# Editing a nanobody against a KH domain-containing protein

The target, a KH domain-containing protein from an Acidimicrobiaceae bacterium: MSDEQDFNTVEPEPTQAINLLTYLGHSMVSANEAVEVEWTRTGNTVKFTVYVPSADMGKVIGKGGRIANAIRTLVRVAGAKDGVETSVEFSEAR

The starting nanobody: QVQLVESGGGLVQTGGSLRLSCAASGRTSSVYSMGWFRQAPGKEREFVSSIRLRSGLTFYANSVKGRFTISRDNAKNTVYLQMNSLKAEDTAVYYCAAGTNRGVVGLTEGRADYWGQGTQVTVSS

Computed backbone of the complex, before any changes:
Amino acid sequence: MSDEQDFNTVEPEPTQAINLLTYLGHSMVSANEAVEVEWTRTGNTVKFTVYVPSADMGKVIGKGGRIANAIRTLVRVAGAKDGVETSVEFSEAR
Amino acid sequence: QVQLVESGGGLVQTGGSLRLSCAASGRTSSVYSMGWFRQAPGKEREFVSSIRLRSGLTFYANSVKGRFTISRDNAKNTVYLQMNSLKAEDTAVYYCAAGTNRGVVGLTEGRADYWGQGTQVTVSS
């Protein structure tokens, strides 16, 4: 059955949270185009991990963690539109 | 068990357009992202664009934003790269790539599980 090999299985993704977090990550990283974002879902909670080059980590975290916390707040609002709770972790790029 | 075949490369004048195609076959239901990388002579392969197949979210390298558009036809298991306003620096071998991890949002060279053979794009004046 050819339809079973189509890309087009519609499964819900936390699309608004993904889009916002990816946009924010790319906006804050220098010339590197690849900010890697991963997510996993357990029940109604989506955990994001954002991999950031070491040189850019300070920009993403901010003094006293203020930038990271602002990002988490914005992603929480976007996640609410997706019907999920979110958490965001920032890690050094692999 | 996923095969990717690129087509649509060729020679084109500066300012011109080309459309690349990448047809996927095999276990295509396991593919969550597809995209394009390119490699110019003497340079490292670089990301061009990617698309999440289920949501349609797209990503672009800054050097191609506004000029290139990635799209999908999920019924044909095919992804396209429409390249407009081509410049000499766009000359490269273009590679299709696919990622099979749902939880990985973008497509980076280290996260691409399958690669095509590449198609040459040459932009001349």

The site spans a target helix carrying I18, N19 and T22, a strand running from E36 to W39, and nearby loops. The binder's CDR3 pairs with that strand through backbone hydrogen bonds, CDR2 lies against the helix and target E13, and CDR1 and the framework reach target Q5 and F7.

Every structure and outcome here is a computed prediction, with no laboratory measurement behind it. Each trial edits the incumbent, the best binder so far. Residues are numbered sequentially along each chain, without an antibody numbering scheme.

## Trial 1: F59Q

The F59Q variant gains predicted strength over the starting design. In CDR2, the phenylalanine rests on target T22. Glutamine keeps that contact, reaches target A34 and hydrogen-bonds to the backbone of target V35. Binder F47 and N62 also pick up target A34 and N32, respectively. An amide probably suits this spot because it can satisfy an exposed backbone group, which a phenyl ring cannot. F59Q is carried forward.

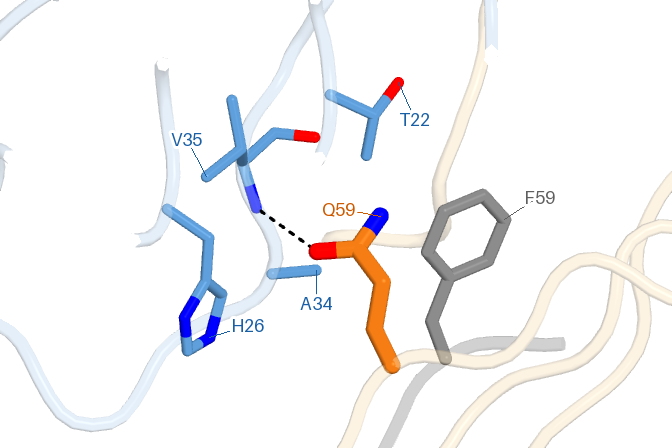
F59Q, with the old side chain in gray, the new one in orange, and target T22, H26, A34 and V35 in blue. Each close-up shows one of several predicted models, with close polar atoms joined by dashes; the discussion ignores those that don't recur across predictions.

## Trial 2: L57F+R102N

The L57F+R102N change seems to hurt predicted binding. CDR2 position 57 trades target N19 for Y23 while staying on T22, and in CDR3 the asparagine keeps the arginine's contacts with target W39. Some contacts appear elsewhere, but binder V104 leaves target E38. Either edit could be responsible, and neither is kept.

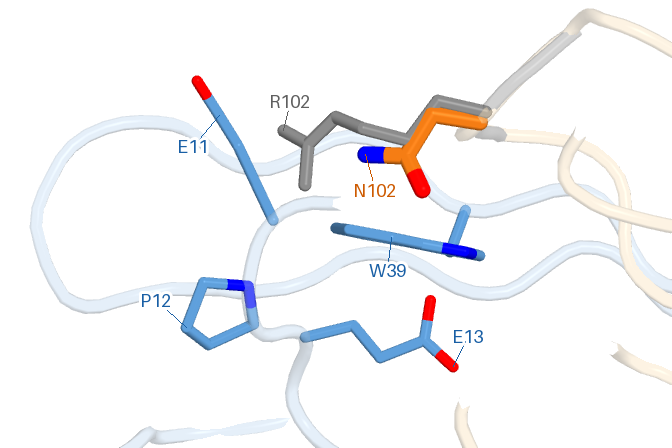
R102N beside target E11, P12, E13 and W39.

## Trial 3: R52L

Relative to the incumbent, R52L weakens the predicted association. This CDR2 arginine forms a salt bridge with target E13, whereas the shorter, uncharged leucine finds no lasting partner. Binder R102 also loses its backbone hydrogen bond to target W39. The charge pair therefore appears useful, perhaps also steadying CDR3, and R52 stays.

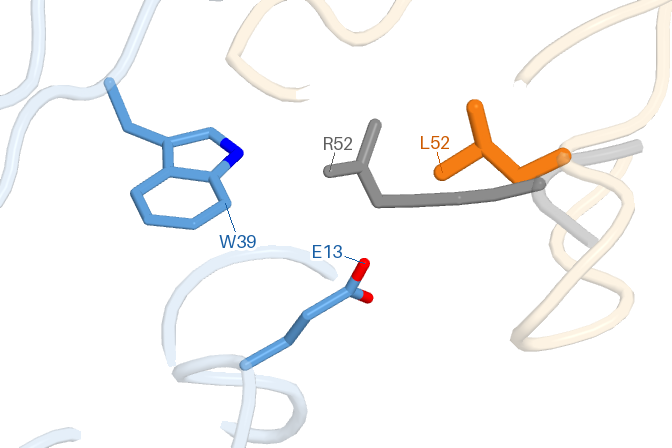
R52L beside target E13 and W39.

## Trial 4: G103S+T108P

The G103S+T108P variant roughly keeps the incumbent's predicted strength. Both edits are in CDR3. Serine preserves the backbone pairing with target W39 and adds a side-chain hydrogen bond to that residue's backbone, while proline sits more firmly on target E36 than threonine does. However, binder A24 and T28 let go of the target's Q5–F7 stretch. Gains and losses may cancel, and the incumbent stands.

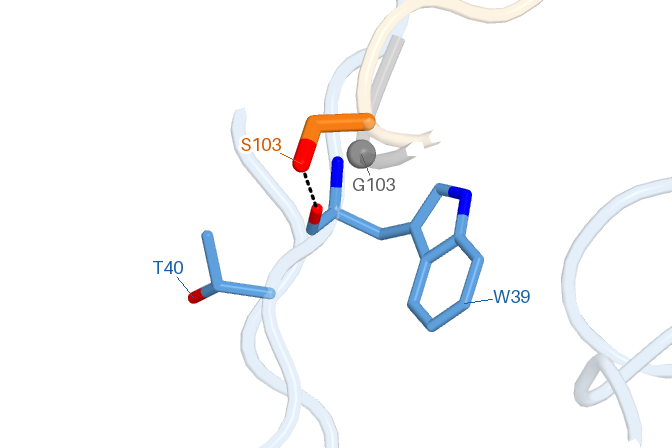
G103S beside target W39 and T40.

## Trial 5: L107V+R111Y

The L107V+R111Y change seems to hurt predicted binding badly, and no reliable pose emerges. In the incumbent's CDR3, L107 only grazes target A34, while R111 forms salt bridges with target E36 and E38. Removing the positive charge from this acidic strand is the likelier cause, though the two edits are not tested apart. Both are dropped.

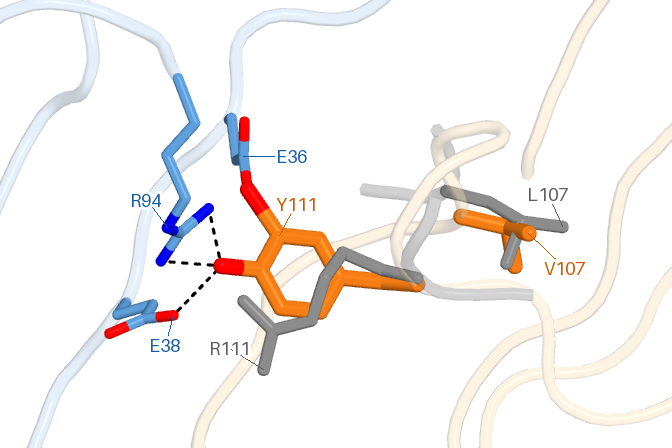
L107V+R111Y beside target E36, E38 and R94.

## Trial 6: G103N+G106P

Relative to the incumbent, G103N+G106P strengthens the predicted association. Asparagine retains the backbone pairing with target W39, adds hydrogen bonds to its backbone and side chain, and lies against it. Proline only brushes target V35 and E36, much as glycine brushes V35, but it may stiffen CDR3 in a useful shape.

The binder also shifts: its S55 hydrogen-bonds to target E13 and its L57 settles on target T15 and I18, while A24 and T28 release the Q5–F7 stretch. The credit belongs to the pair, and both edits are carried forward.

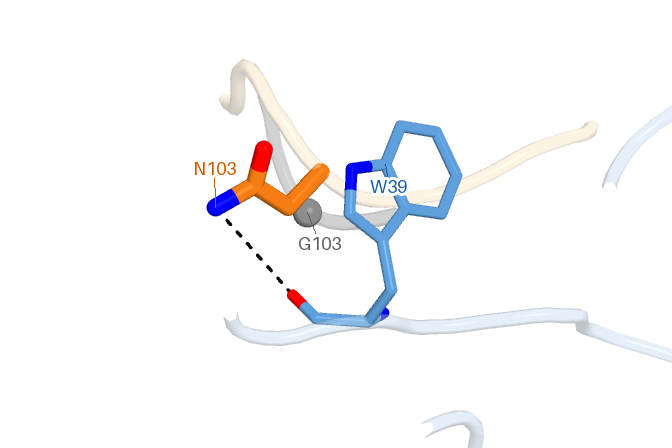
G103N beside target W39.

## Trial 7: L57N

The L57N variant loses much of the incumbent's predicted strength. Leucine covers T15, I18 and N19 on the target helix, and asparagine replaces all this with a hydrogen bond to N19. Although similar in size, the polar side chain apparently cannot make up for the lost nonpolar contact, even with binder V104 now touching target E36. L57 stays.

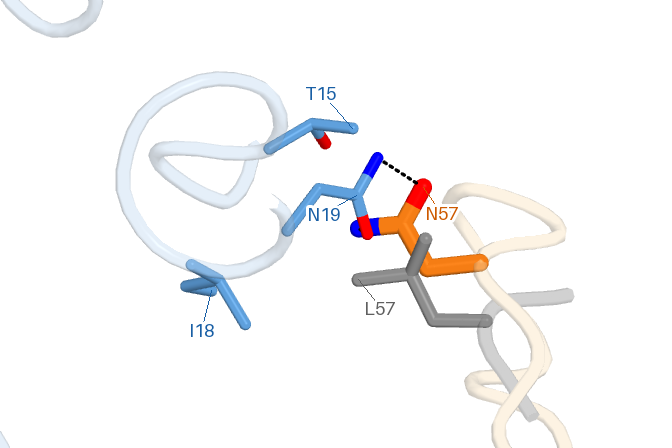
L57N beside target T15, I18 and N19.

## Trial 8: T58E+P106Q

The T58E+P106Q change seems very harmful to predicted binding, leaving the pose uncertain. CDR2's T58 has no steady partner, and P106 lightly touches target V35 and E36, so lost contacts explain little. Glutamine may loosen CDR3, or the added negative charge may be unwelcome on an acidic target. Neither edit is kept.

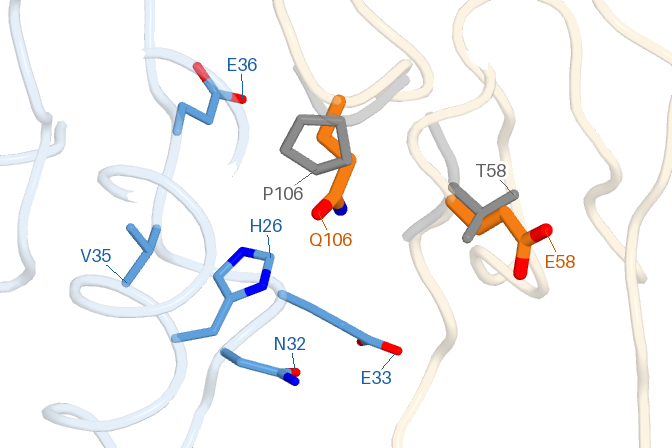
T58E+P106Q with target H26, N32, E33, V35 and E36.

## Trial 9: R54L+V105L

Relative to the incumbent, R54L+V105L sharply weakens the predicted association, with no dependable pose. CDR2's R54 lies against target F7 and V10. CDR3's V105 pairs with the backbone of target V37 and touches W39. Valine favors strand geometry more than leucine does, which may matter here, but the loss of the arginine could matter too. The pair is discarded.

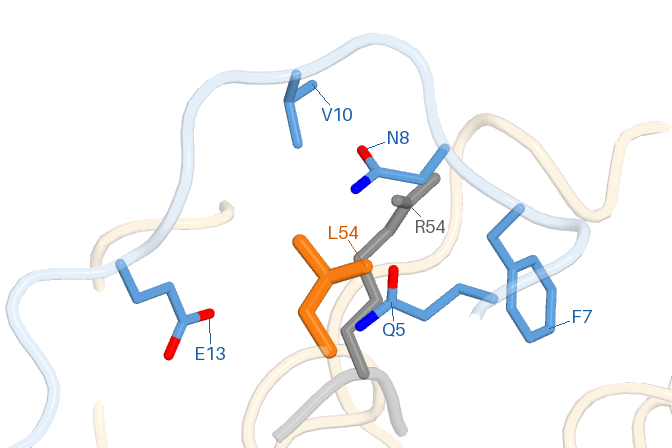
R54L with target Q5, F7, N8, V10 and E13.

## Trial 10: L57Q+N103S

The L57Q+N103S variant falls far below the incumbent in predicted strength and cannot be placed with confidence. It alters both the leucine on the target helix and the asparagine bonded to target W39. Serine at 103 is tolerated in trial 4, in a different background, and an amide at 57 is costly in trial 7, so suspicion leans toward L57Q. Neither is kept.

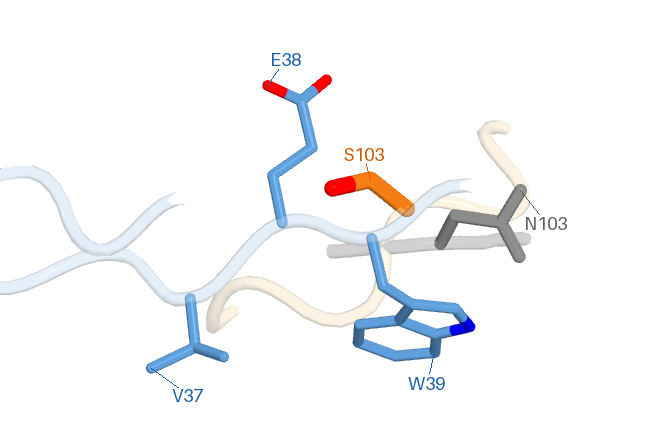
N103S, laid onto the earlier design's pose, beside target V37, E38 and W39.

## Trial 11: R27I+L57R

The R27I+L57R change seems to hurt predicted binding severely, and no convincing pose results. R27, in CDR1, has no regular target partner, whereas L57 covers target T15, I18 and N19. Putting a long, charged side chain on that partly nonpolar patch is the more plausible problem, though this trial cannot clear R27I. Both are dropped.

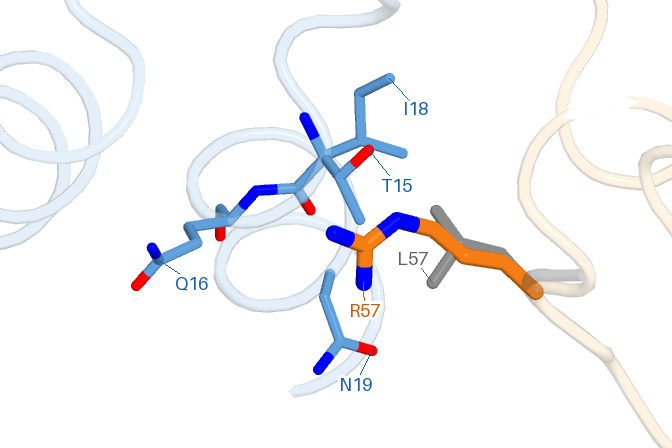
L57R, laid onto the earlier design's pose, beside target T15, Q16, I18 and N19.

## Trial 12: N103M

Relative to the incumbent, N103M greatly weakens the predicted association, and the pose becomes unreliable. Methionine could in principle lie against target W39, but it cannot reproduce the amide's hydrogen bonds. Since glycine is workable here in earlier designs, the extra length may be a problem as well. N103 stays.

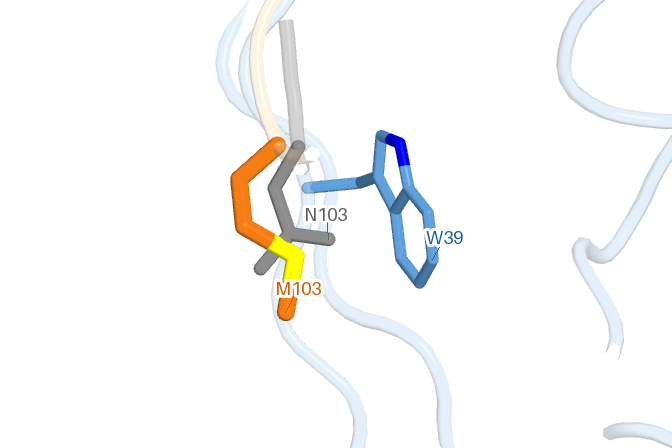
N103M beside target W39.

## Trial 13: N103D

The N103D variant loses a great deal of predicted strength, again without a trustworthy pose. Aspartate has nearly the shape of asparagine, so size is an unlikely explanation. Its side chain cannot donate a hydrogen bond to the backbone of target W39, and it brings a negative charge toward a strand that already carries E36 and E38. The edit is rejected.

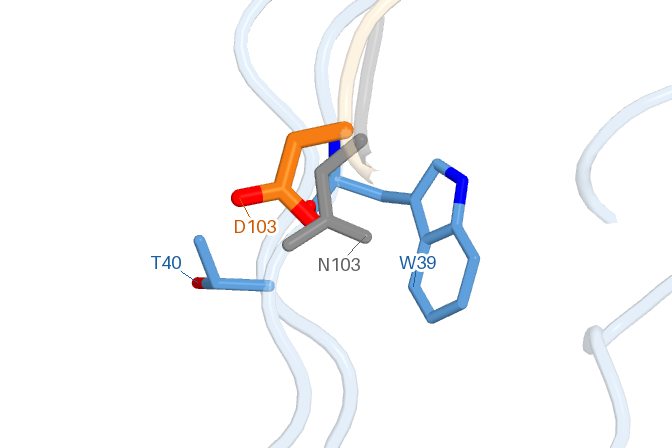
N103D beside target W39 and T40.

## Trial 14: S29D+V105I

The S29D+V105I change seems to hurt predicted binding considerably. Isoleucine keeps valine's backbone pairing with target V37 and its contact with W39, and also reaches target I18. In CDR1, aspartate gives up serine's faint touch on target Q5, and binder R54 leaves target V10. These small differences do not explain so large a drop. Neither edit is kept.

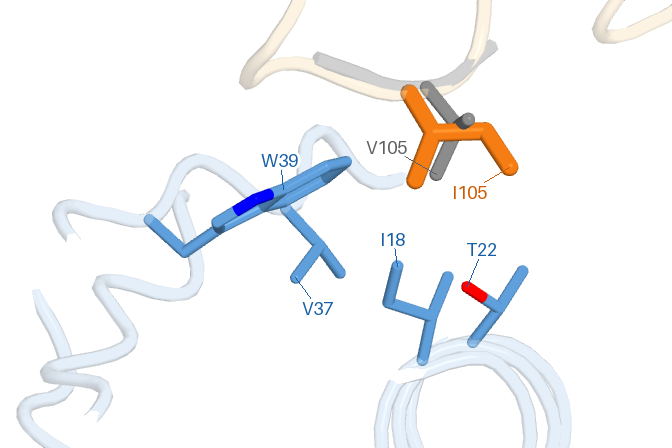
V105I beside target I18, T22, V37 and W39.

## Trial 15: N101S+R102K

Relative to the incumbent, N101S+R102K strengthens the predicted association. Neither CDR3 residue gains a contact: serine loses asparagine's light touch on target E38, and lysine grazes only target E13, where arginine grazes W39 too.

The pose shifts, pressing binder S55 against target E13 and P106 against target A34. The gain comes even though binder F47 leaves target E33 and R111 approaches the like-charged target R94. The benefit is presumably indirect, perhaps through better seating of the loop. Both edits are carried forward.

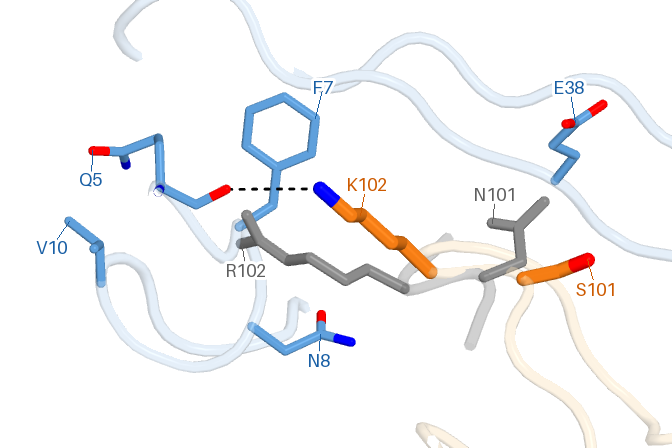
N101S+R102K with target Q5, F7, N8, V10 and E38.

## Trial 16: L57N+S101A

The L57N+S101A variant loses predicted strength against the incumbent. Position 101 has no lasting target contact as either serine or alanine. Position 57 again exchanges its hold on target T15 and I18 for a hydrogen bond to N19. This echoes trial 7 and points to L57N, although the loss is milder here. The incumbent stands.

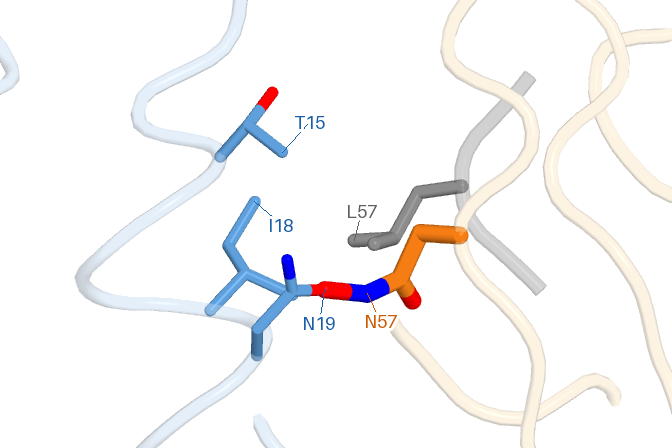
L57N beside target T15, I18 and N19.

## Trial 17: R54H+P106H

The R54H+P106H change seems to hurt predicted binding heavily, leaving no credible pose. R54 now only skims target T9, while P106 sits on target A34. Histidine at 106 adds bulk and removes proline's backbone restraint, which may unseat CDR3, though R54H could contribute. Both are dropped.

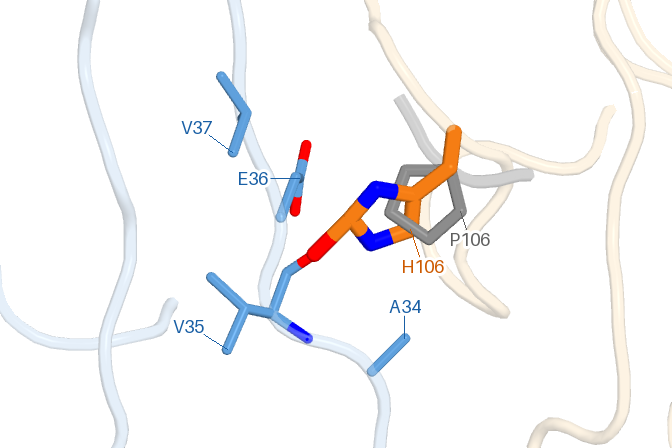
P106H beside target A34, V35, E36 and V37.

## Trial 18: L57N+P106L

Relative to the incumbent, L57N+P106L greatly weakens the predicted association, and the binder cannot be reliably placed. The edits remove the leucine on target T15 and I18 and the proline on target A34. L57N is already a known liability, so this says little about whether a larger nonpolar residue could replace P106. Neither is kept.

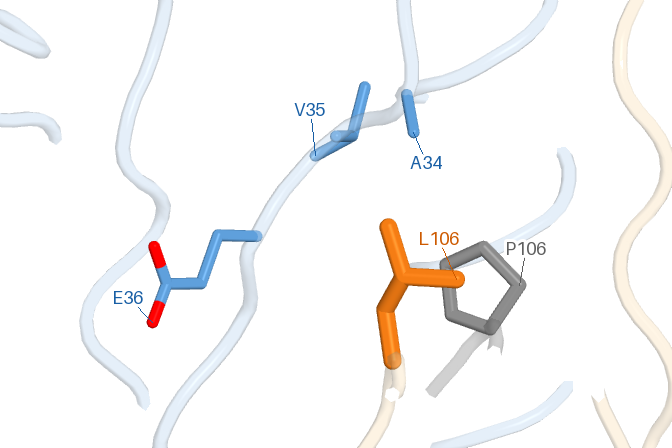
P106L beside target A34, V35 and E36.

## Trial 19: L57F+T108S

The L57F+T108S variant loses much predicted strength against the incumbent. Phenylalanine rests on target N19 instead of T15 and I18, and binder S55 no longer presses on target E13. Serine barely reaches target E36, which threonine both touches and hydrogen-bonds. The ring may fit the helix poorly, and threonine's methyl may help orient its hydroxyl, but the effects cannot be separated. Both edits are dropped.

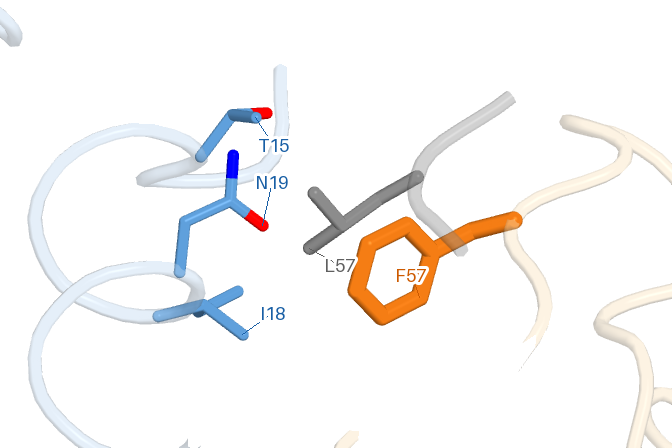
L57F beside target T15, I18 and N19.

## The overall best design

The best design comes from trial 15 and carries F59Q+N101S+R102K+G103N+G106P. It is predicted to bind far better than the start, with moderate confidence in the modelled interface.

Its sequence: QVQLVESGGGLVQTGGSLRLSCAASGRTSSVYSMGWFRQAPGKEREFVSSIRLRSGLTQYANSVKGRFTISRDNAKNTVYLQMNSLKAEDTAVYYCAAGTSKNVVPLTEGRADYWGQGTQVTVSS

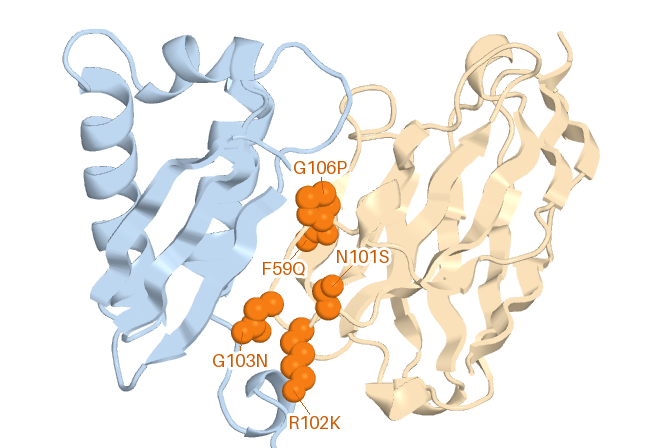
The whole final complex, with the target in pale blue, the binder in pale orange and side chains that differ from the start as orange spheres.

## What this target wants from a binder

The predictions favor a CDR3 that pairs with the target strand, through binder N103 at target W39 and binder V105 at target V37. Position 103 does best with a compact, neutral amide, and both methionine and aspartate fare very poorly. Valine at 105 and proline at 106 are the safer choices, although their replacements are only tested alongside other edits. Binder V104, T108 and R111 attend to the strand's acidic face, supplying packing, a hydrogen bond and a salt bridge at target E36.

In CDR2, the predictions favor arginine at 52 and serine at 55 against target E13, and leucine at 57 on target T15 and I18. Every variant with an amide, an aromatic ring or a charge at 57 does worse. Glutamine at 59 helps when introduced, though it is not among the final design's main contacts, and S101 with K102 seems to help indirectly.

The changes to avoid are those that remove the arginines facing target glutamates, put bulk or negative charge at 103, or trade the leucine's nonpolar contact for a hydrogen bond.